Engineer: The target is dynein axonemal assembly factor 1 homolog: MADDAENISPDEGGVPSNHDSSDDARASPESESLASKLENNGEADDEATEELVILDVDAVTIENLDGLVGLNSLFLGKNKITRLQNLDCLLNLKVLGIQSNRITKIEGLGRLVSLDQLYLSHNGIQILEGLNNNTKLNTLDLACNRIHRIENISHLVNLEEFWVRSSRVPLLSFRLCRDSFNLVCYGQFNGNAVSDWKDIDELIPAKGLQTVYLEGNPIQQDPNYRRKLKLALPSLVQIDATLCR

The starting design is a 70-residue minibinder: MKPFKDMTKAELNRLVLDSIADNPEYKAQFKGVSKILRVEPDPDDPNQVAVYVRTKSGEEELILVEIPED

Backbone model:
Amino acid sequence: MADDAENISPDEGGVPSNHDSSDDARASPESESLASKLENNGEADDEATEELVILDVDAVTIENLDGLVGLNSLFLGKNKITRLQNLDCLLNLKVLGIQSNRITKIEGLGRLVSLDQLYLSHNGIQILEGLNNNTKLNTLDLACNRIHRIENISHLVNLEEFWVRSSRVPLLSFRLCRDSFNLVCYGQFNGNAVSDWKDIDELIPAKGLQTVYLEGNPIQQDPNYRRKLKLALPSLVQIDATLCR
Amino acid sequence: MKPFKDMTKAELNRLVLDSIADNPEYKAQFKGVSKILRVEPDPDDPNQVAVYVRTKSGEEELILVEIPED
């Protein structure tokens, strides 16, 4: 997965650009842009992440990112964030991790056209939407949300990993201890609940799709579940935690 | 959990992200990091992932991240 275009400092001798004069004070002088350098050297580390920000525990709102326009990775996991907002300036962002928050709607990602990996597991998302411009996505993690339909992603043709595993929250009320306290675990099935085989058609355009997690969804109850997935998506190498070969 | 050597890069990345989010000491350590260069299984410890980073002072370092079993 190559996310980064270039790792170079510009210092080419013969300068095509006149802005060398503007950085006069420095001697990066023999300017050069990168270009050539571009030797491109710029691509020296396609595995590199250029800048990383990790928000503190208990953050409730995404804010104060205005000056971080070069950010490549943003880690917001295990906070209390309820809305995806204030991300528009992060045009170079490649990895966004917002697992275990309180997000209920996928929004605010339309300017993140370089995004390769999006981790949204363990939120409360109900509708798969809001990814119209994120066509470079190769990894989409929506495990443990409340999604019922796989939809609105047929344009994600570069997808290699699609995770929509459900954690079943049992419908129960119960007490785990015999004192006067009851641990009441209530729940109805409130995880992801993909049940319609027609939804798998949304994944067909992703011809490089290698891994899908649908474990725990009603669709898994089909006795031919793995066979039907492999037939519909022949590129798959892994379904849930089990290899297809 | 399958062995880390059998995981895709995305799976390893997710484990690292989760560990950083869950552990204040890792959060503090990674605030000194300017880039994550790559992530690989640790060949010497099956419960650790090797995270290669560039620090804010410009040095490249290795941080071993332990993945707790839940």
């Amino acid at each position: 997965m190559a996310d980064d275009a270039e790792n170079i400092s510009p210092d080419e001798g013969g300068v095509p650009s006149n802005h060398d004069s503007s950085d006069d004070a420095r001697a990066s002088p023999e300017s050069e842009s990168l270009a050539s350098k571009l030797e491109n050297n710029g691509e020296a580390d396609d595995e590199a992440t250029e800048e990383l920000v990790i928000l503190d525990v208990d953050a409730v709102t995404i804010e104060n990112l205005d000056g971080l326009v070069g950010l490549n990775s943003l880690f917001l996991g295990k906070n209390k964030i309820t809305r995806l907002q204030n991300l528009d300036c992060l045009l170079n962002l490649k990895v966004l991790g917002i697992q275990s928050n309180r997000i209920t709607k996928i929004e605010g990602l339309g300017r993140l056209v370089s995004l390769d990996q999006l981790y949204l597991s363990h939120n409360g998302i109900q509708i798969l939407e809001g990814l119209n411009n994120n066509t470079k996505l190769n990894t989409l993690d929506l495990a443990c949300n409340r999604i019922h339909r796989i939809e609105n992603i047929s344009h994600l043709v570069n997808l290699e990993e699609f995770w929509v595993r459900s954690s079943r929250v049992p419908l129960l009320s119960f007490r785990l201890c015999r004192d006067s306290f009851n641990l009441v675990c209530y729940g109805q099935f409130n995880g992801n609940a993909v049940s319609d085989w027609k939804d798998i058609d949304e994944l067909i355009p992703a011809k490089g799709l290698q891994t899908v997690y649908l474990e725990g969804n009603p669709i898994q109850q089909d006795p031919n579940y793995r066979r039907k997935l492999k037939l519909a998506l022949p590129s798959l190498v892994q379904i849930d935690a089990t290899l297809c070969r | 959990m399958k062995p880390f050597k059998d995981m895709t890069k995305a799976e390893l990345n997710r484990l690292v992200l989760d560990s950083i989010a869950d552990n204040p000491e890792y959060k503090a350590q990674f605030k000194g990091v300017s880039k994550i260069l790559r992530v690989e299984p640790d060949p010497d410890d099956p419960n650790q992932v090797a995270v290669y980073v560039r620090t804010k002072s410009g040095e490249e370092e290795l941080i071993l991240v332990e993945i707790p079993e839940d």

How does it sit?

Analyst: Every structure and outcome here is computed, and none is measured. The binder's first helix lies across the target's strands. Its Leu17 and Ile20 cover target Phe75, while its Arg14 rests against target Tyr119 and Trp163 and forms a salt bridge with Asp141. The binder's second helix and first strand meet the target around Leu52, Ile54 and Asp56. This design is our initial baseline, and all edits are to the binder.

Engineer: Phe4 sits in a loop without lasting target contact. How would binding shift with Phe4Leu?

Analyst: It is predicted to strengthen, so Leu4 joins the baseline. Leucine makes no stable contact either, but the pose moves: binder Val33 meets target Leu52, and binder Asp22 stops packing against target Lys78. The benefit is probably indirect.

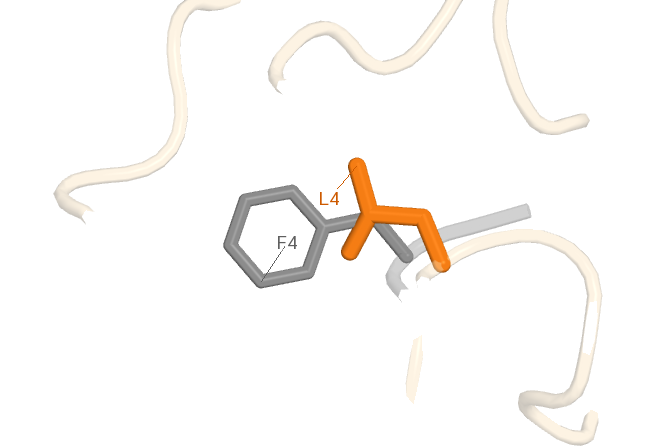
Phe4Leu, with the old side chain gray and the new one orange; target residues, blue in close-ups, are too distant to appear. Only one of the repeated predictions is pictured each time, with dashes for its possible hydrogen bonds; only those that persist from model to model count as bonds in the text.

Engineer: Lys27, in the second helix, leans on target Ile54. What is the expected affinity change for Lys27Val?

Analyst: A decrease, so lysine stays. The mutant has no reliable pose. Valine may be too short to reach Ile54, and its branching suits helices poorly.

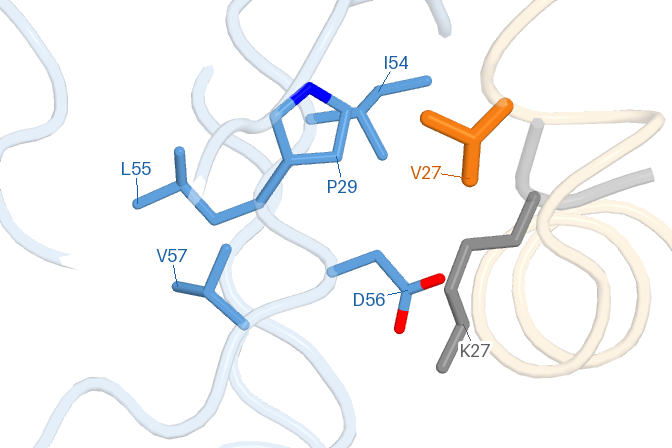
Lys27Val with target Ile54, Leu55, Asp56 and Val57.

Engineer: Ile20, in the first helix, touches target Ile54 and Phe75. What is the net effect of Ile20Phe?

Analyst: A large predicted loss in binding. The binder's placement becomes uncertain. Both side chains are hydrophobic, so the ring's bulk and shape are the likely trouble.

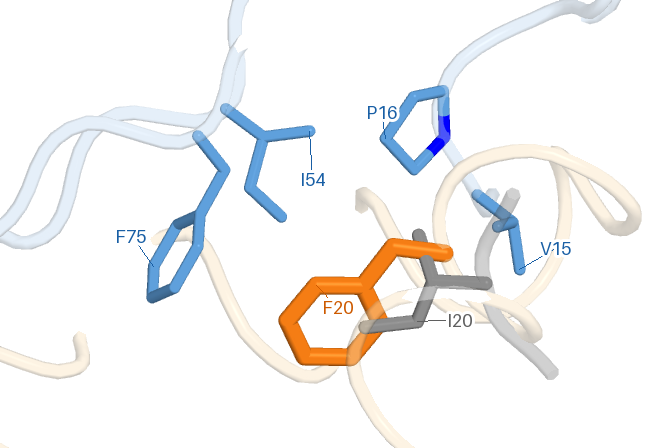
Ile20Phe beside target Ile54 and Phe75.

Engineer: Its neighbor Ser19 has no consistent partner on the target. Which direction does binding move with Ser19Ala?

Analyst: Sharply upward in the prediction, and Ala19 is carried forward. It also stays off the target, while binder Phe30 eases away from target Ile54. The contacts don't explain the gain, but alanine favors helices and may steady this one.

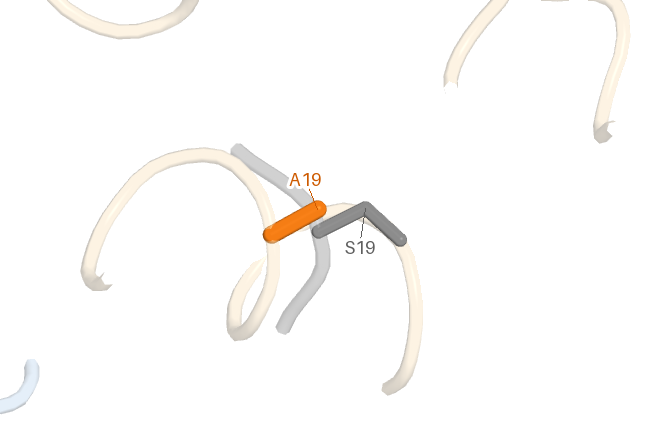
Ser19Ala, with no target residue near enough to draw.

Engineer: Ala21, on the same helix, sits against target Gly77. How would Ala21Thr change the interaction?

Analyst: It is expected to weaken it greatly. No dependable pose emerges. Glycine allows a close approach, which may leave no room for threonine's branched, polar side chain.

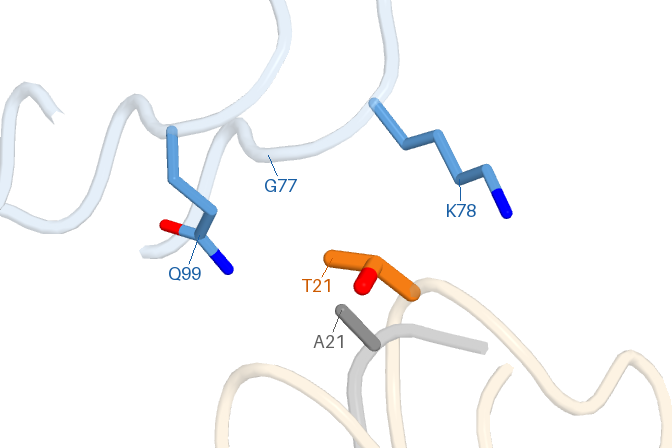
Ala21Thr near target Gly77, Lys78 and Gln99.

Engineer: Leu17 reaches from that helix to target Phe75 and Tyr119. How would binding shift with Leu17Ala?

Analyst: It is predicted to weaken severely. The mutant cannot be placed with confidence. A methyl group probably leaves bare much of the aromatic surface that leucine covers.

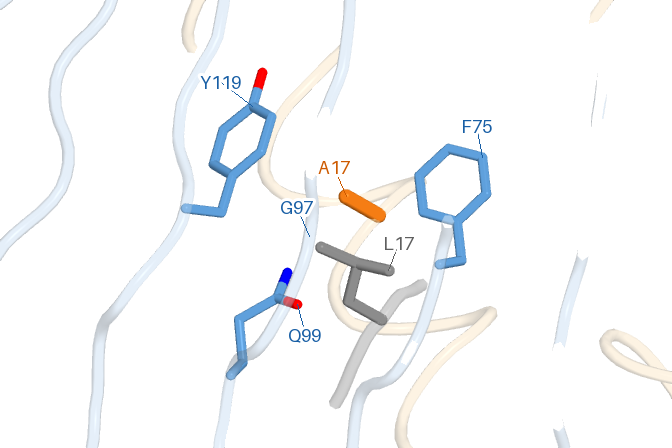
Leu17Ala with target Phe75, Gly97, Gln99 and Tyr119.

Engineer: What affinity change is expected if Leu17His puts a ring against those same aromatics?

Analyst: A large decrease. The binding arrangement is again unresolved. Histidine is flat and polar, and likely a poor substitute for leucine's hydrocarbon on this patch.

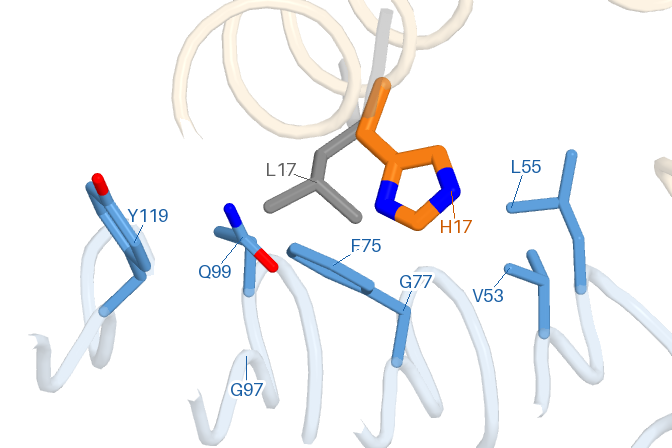
Leu17His among target Phe75, Gly77, Gln99 and Tyr119.

Engineer: Asp18, also in the first helix, hydrogen-bonds to target Gln99. What is the net effect of Asp18Trp?

Analyst: A net loss in modelled binding, so the baseline stands. Tryptophan lies against target Gln99, Ser100 and His122, but the hydrogen bond is gone. Broader contact with this polar surface apparently fails to repay it.

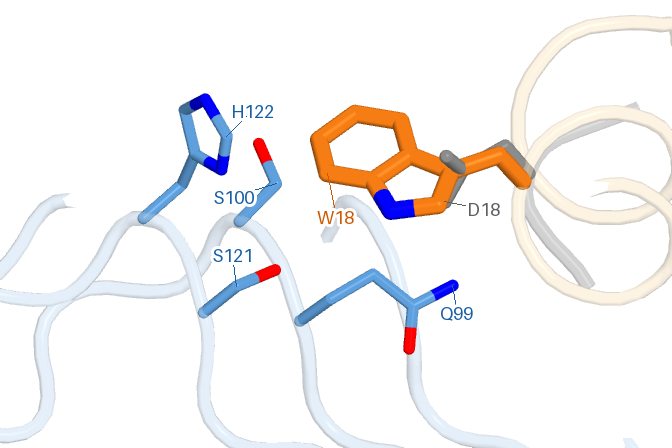
Asp18Trp with target Gln99, Ser100, Ser121 and His122.

Engineer: Glu11, early in that helix, rests on target Trp163 and hydrogen-bonds to Tyr213 and Gln238. Which way does binding move with Glu11Met?

Analyst: Steeply downward, by prediction. Methionine packs against Trp163 and Tyr213 but makes neither hydrogen bond, suggesting that glutamate's polar tip matters beyond the packing of its stem.

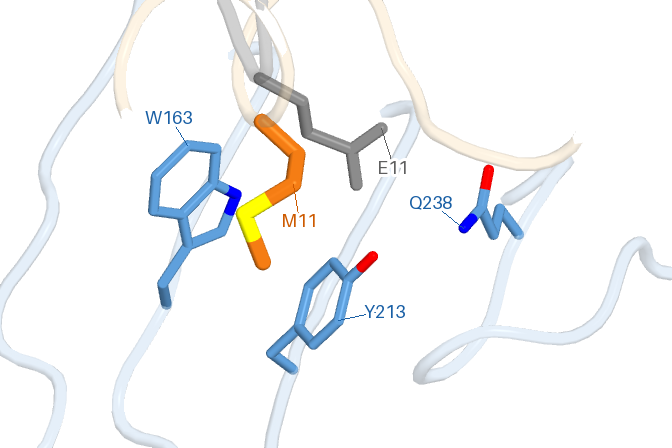
Glu11Met beside target Trp163, Tyr213 and Gln238.

Engineer: A turn along, Arg14 touches target Gln99, Tyr119 and Trp163, hydrogen-bonds to Ser121 and pairs with Asp141. How would Arg14Val change the interaction?

Analyst: It would weaken it greatly, according to the prediction. There is no trustworthy pose to inspect, but valine lacks the charge to pair with Asp141 and presumably the reach to span the aromatics.

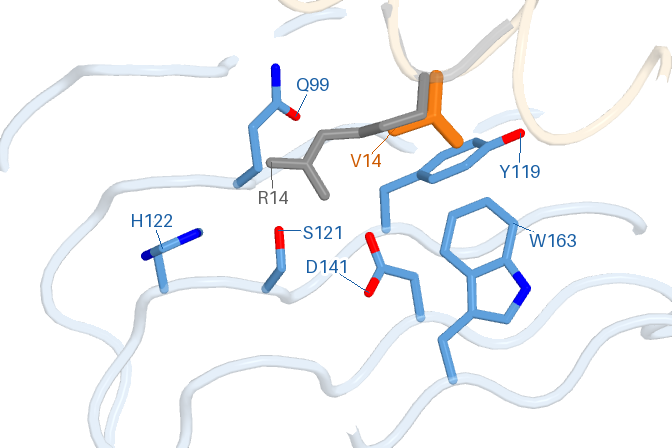
Arg14Val laid onto the earlier design's pose, with target Tyr119, Ser121, Asp141 and Trp163.

Engineer: Lys2, in the opening loop, hydrogen-bonds to target Gln238. How would binding shift with Lys2His?

Analyst: Computed binding becomes much weaker. The binder shifts, and histidine touches target Ala241 instead. The shorter, stiffer side chain may be unable to keep the bond to Gln238.

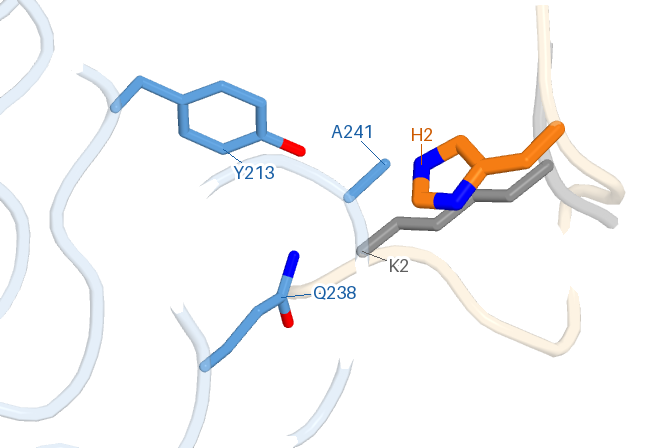
Lys2His near target Tyr213, Gln238 and Ala241.

Engineer: Phe30, in the second helix, now only grazes target Leu52 and Ile54. What is the expected affinity change for Phe30Leu?

Analyst: A large decrease. Leucine does pack against Ile54 in a shifted pose, so the contacts alone don't account for it. Perhaps the phenyl ring supports the binder's own fold.

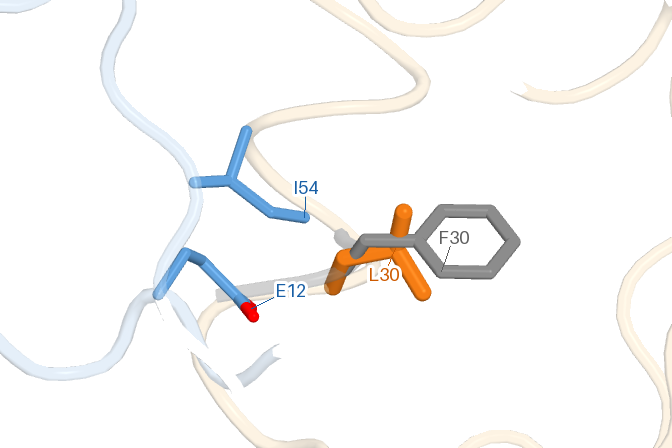
Phe30Leu with target Glu12 and Ile54, the old binder laid onto the new pose.

Engineer: The baseline still has Lys2 bonded to target Gln238. What is the net effect of Lys2Tyr?

Analyst: A heavy loss in predicted binding. The binder adopts a different pose, where tyrosine packs against and hydrogen-bonds to target Arg168. Like histidine, it gives up Gln238, which suggests that a long, flexible donor fits better here.

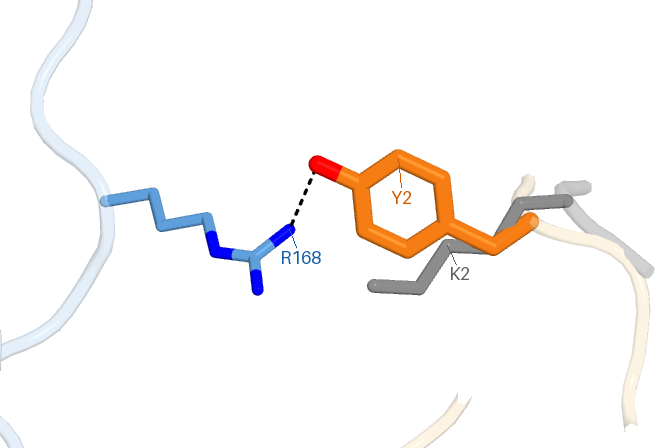
Lys2Tyr with target Arg168, the old binder superimposed on the new pose.

Engineer: Which direction does binding move with Glu11Trp, replacing the glutamate that meets target Trp163, Tyr213 and Gln238?

Analyst: Far downward in the prediction. Tryptophan keeps contact with Trp163, but the pose moves and the hydrogen bonds disappear. As with methionine, packing seems unable to replace them.

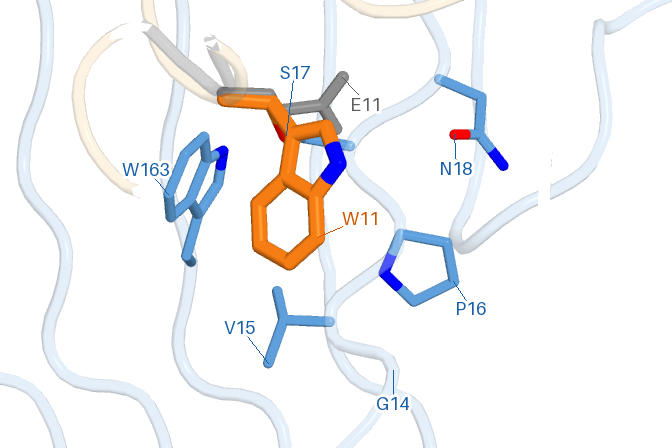
Glu11Trp with target Val15, Pro16 and Trp163, the old binder laid onto the new pose.

Engineer: How would Leu17Lys change the interaction, given leucine's seat on target Phe75 and Tyr119?

Analyst: It is predicted to weaken it drastically. No convincing pose appears, and burying a charge there is probably costly. Together with alanine and histidine, this points to a need for nonpolar bulk.

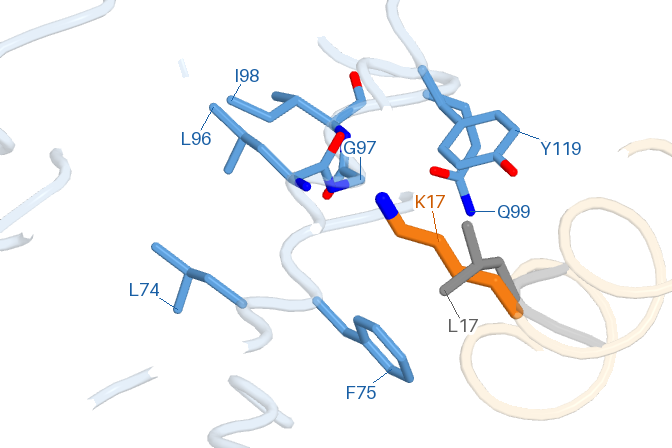
Leu17Lys laid onto the earlier design's pose, with target Phe75, Gly97, Gln99 and Tyr119.

Engineer: Asp42 lies in a binder loop with no persistent target contact. How would binding shift with Asp42Ser?

Analyst: It is expected to strengthen, and Ser42 enters the baseline. Serine finds no regular partner either, so the contacts offer no explanation. A change in loop shape or overall charge is possible.

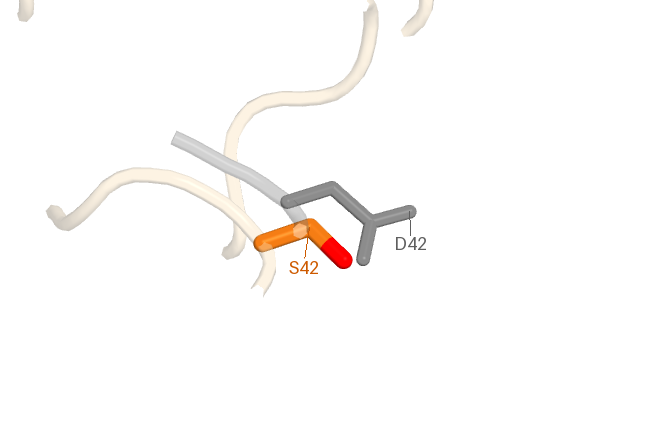
Asp42Ser, with no target residue within drawing distance.

Engineer: Asp22, in the first helix, packs against target Lys78 and forms a salt bridge with it. What affinity change is expected for Asp22Thr?

Analyst: A large decrease, so aspartate stays. Threonine still touches Lys78 in a shifted pose, but it is neutral, and the missing salt bridge is the likely cost.

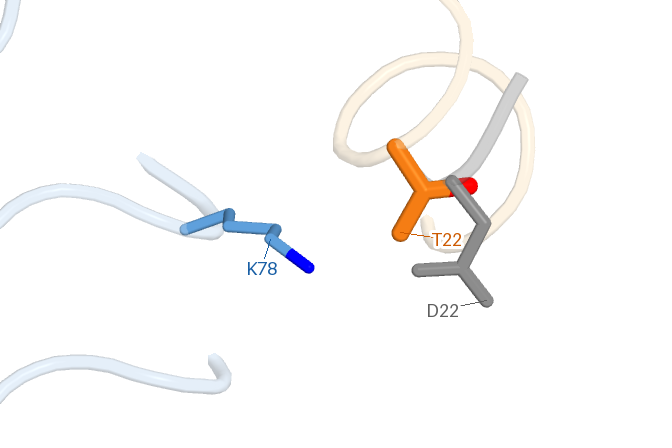
Asp22Thr beside target Lys78.

Engineer: Which design comes out best overall?

Analyst: Phe4Leu+Ser19Ala+Asp42Ser, which has a confidently modelled interface and is predicted to bind far better than the start. Its sequence is: MKPLKDMTKAELNRLVLDAIADNPEYKAQFKGVSKILRVEPSPDDPNQVAVYVRTKSGEEELILVEIPED

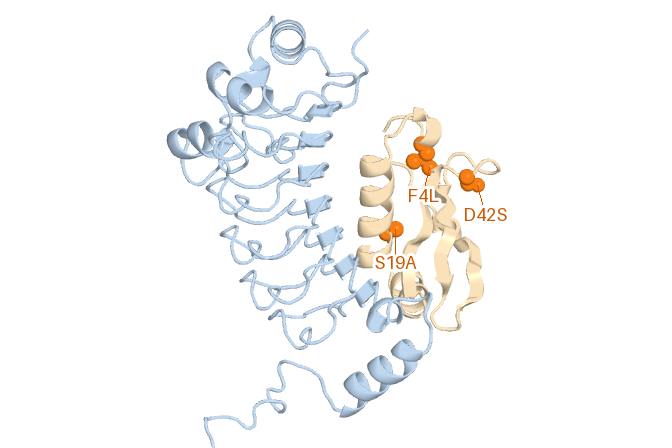
The whole final complex, with the target pale blue, the binder pale orange and the side chains changed by Phe4Leu+Ser19Ala+Asp42Ser as orange spheres.

Engineer: What does this target want from a binder?

Analyst: The predictions favor a first helix that matches both the hydrophobic and the polar parts of the surface. That means aliphatic side chains of the right size: Leu17 on target Phe75 and Tyr119, Ile20 on target Ile54 and Phe75, and a small Ala21 against target Gly77. Around them, binder Arg14 and Asp22 supply charges opposite to target Asp141 and Lys78. Hydrogen bonds link binder Glu11 to target Tyr213 and Gln238, binder Asp18 to target Gln99, and binder Lys2 to target Gln238.

In the second helix, they favor keeping Lys27 and Phe30. Binder Lys31 and the stretch from Val33 to Ile36 extend the interface, though no mutant tests them.

They disfavor trading hydrogen bonds or salt bridges for packing, enlarging positions 20 and 21, and making position 17 small or polar. The predicted gains all come from positions 4, 19 and 42, outside the stable interface, so the favored approach is to preserve the contact face and refine the scaffold behind it.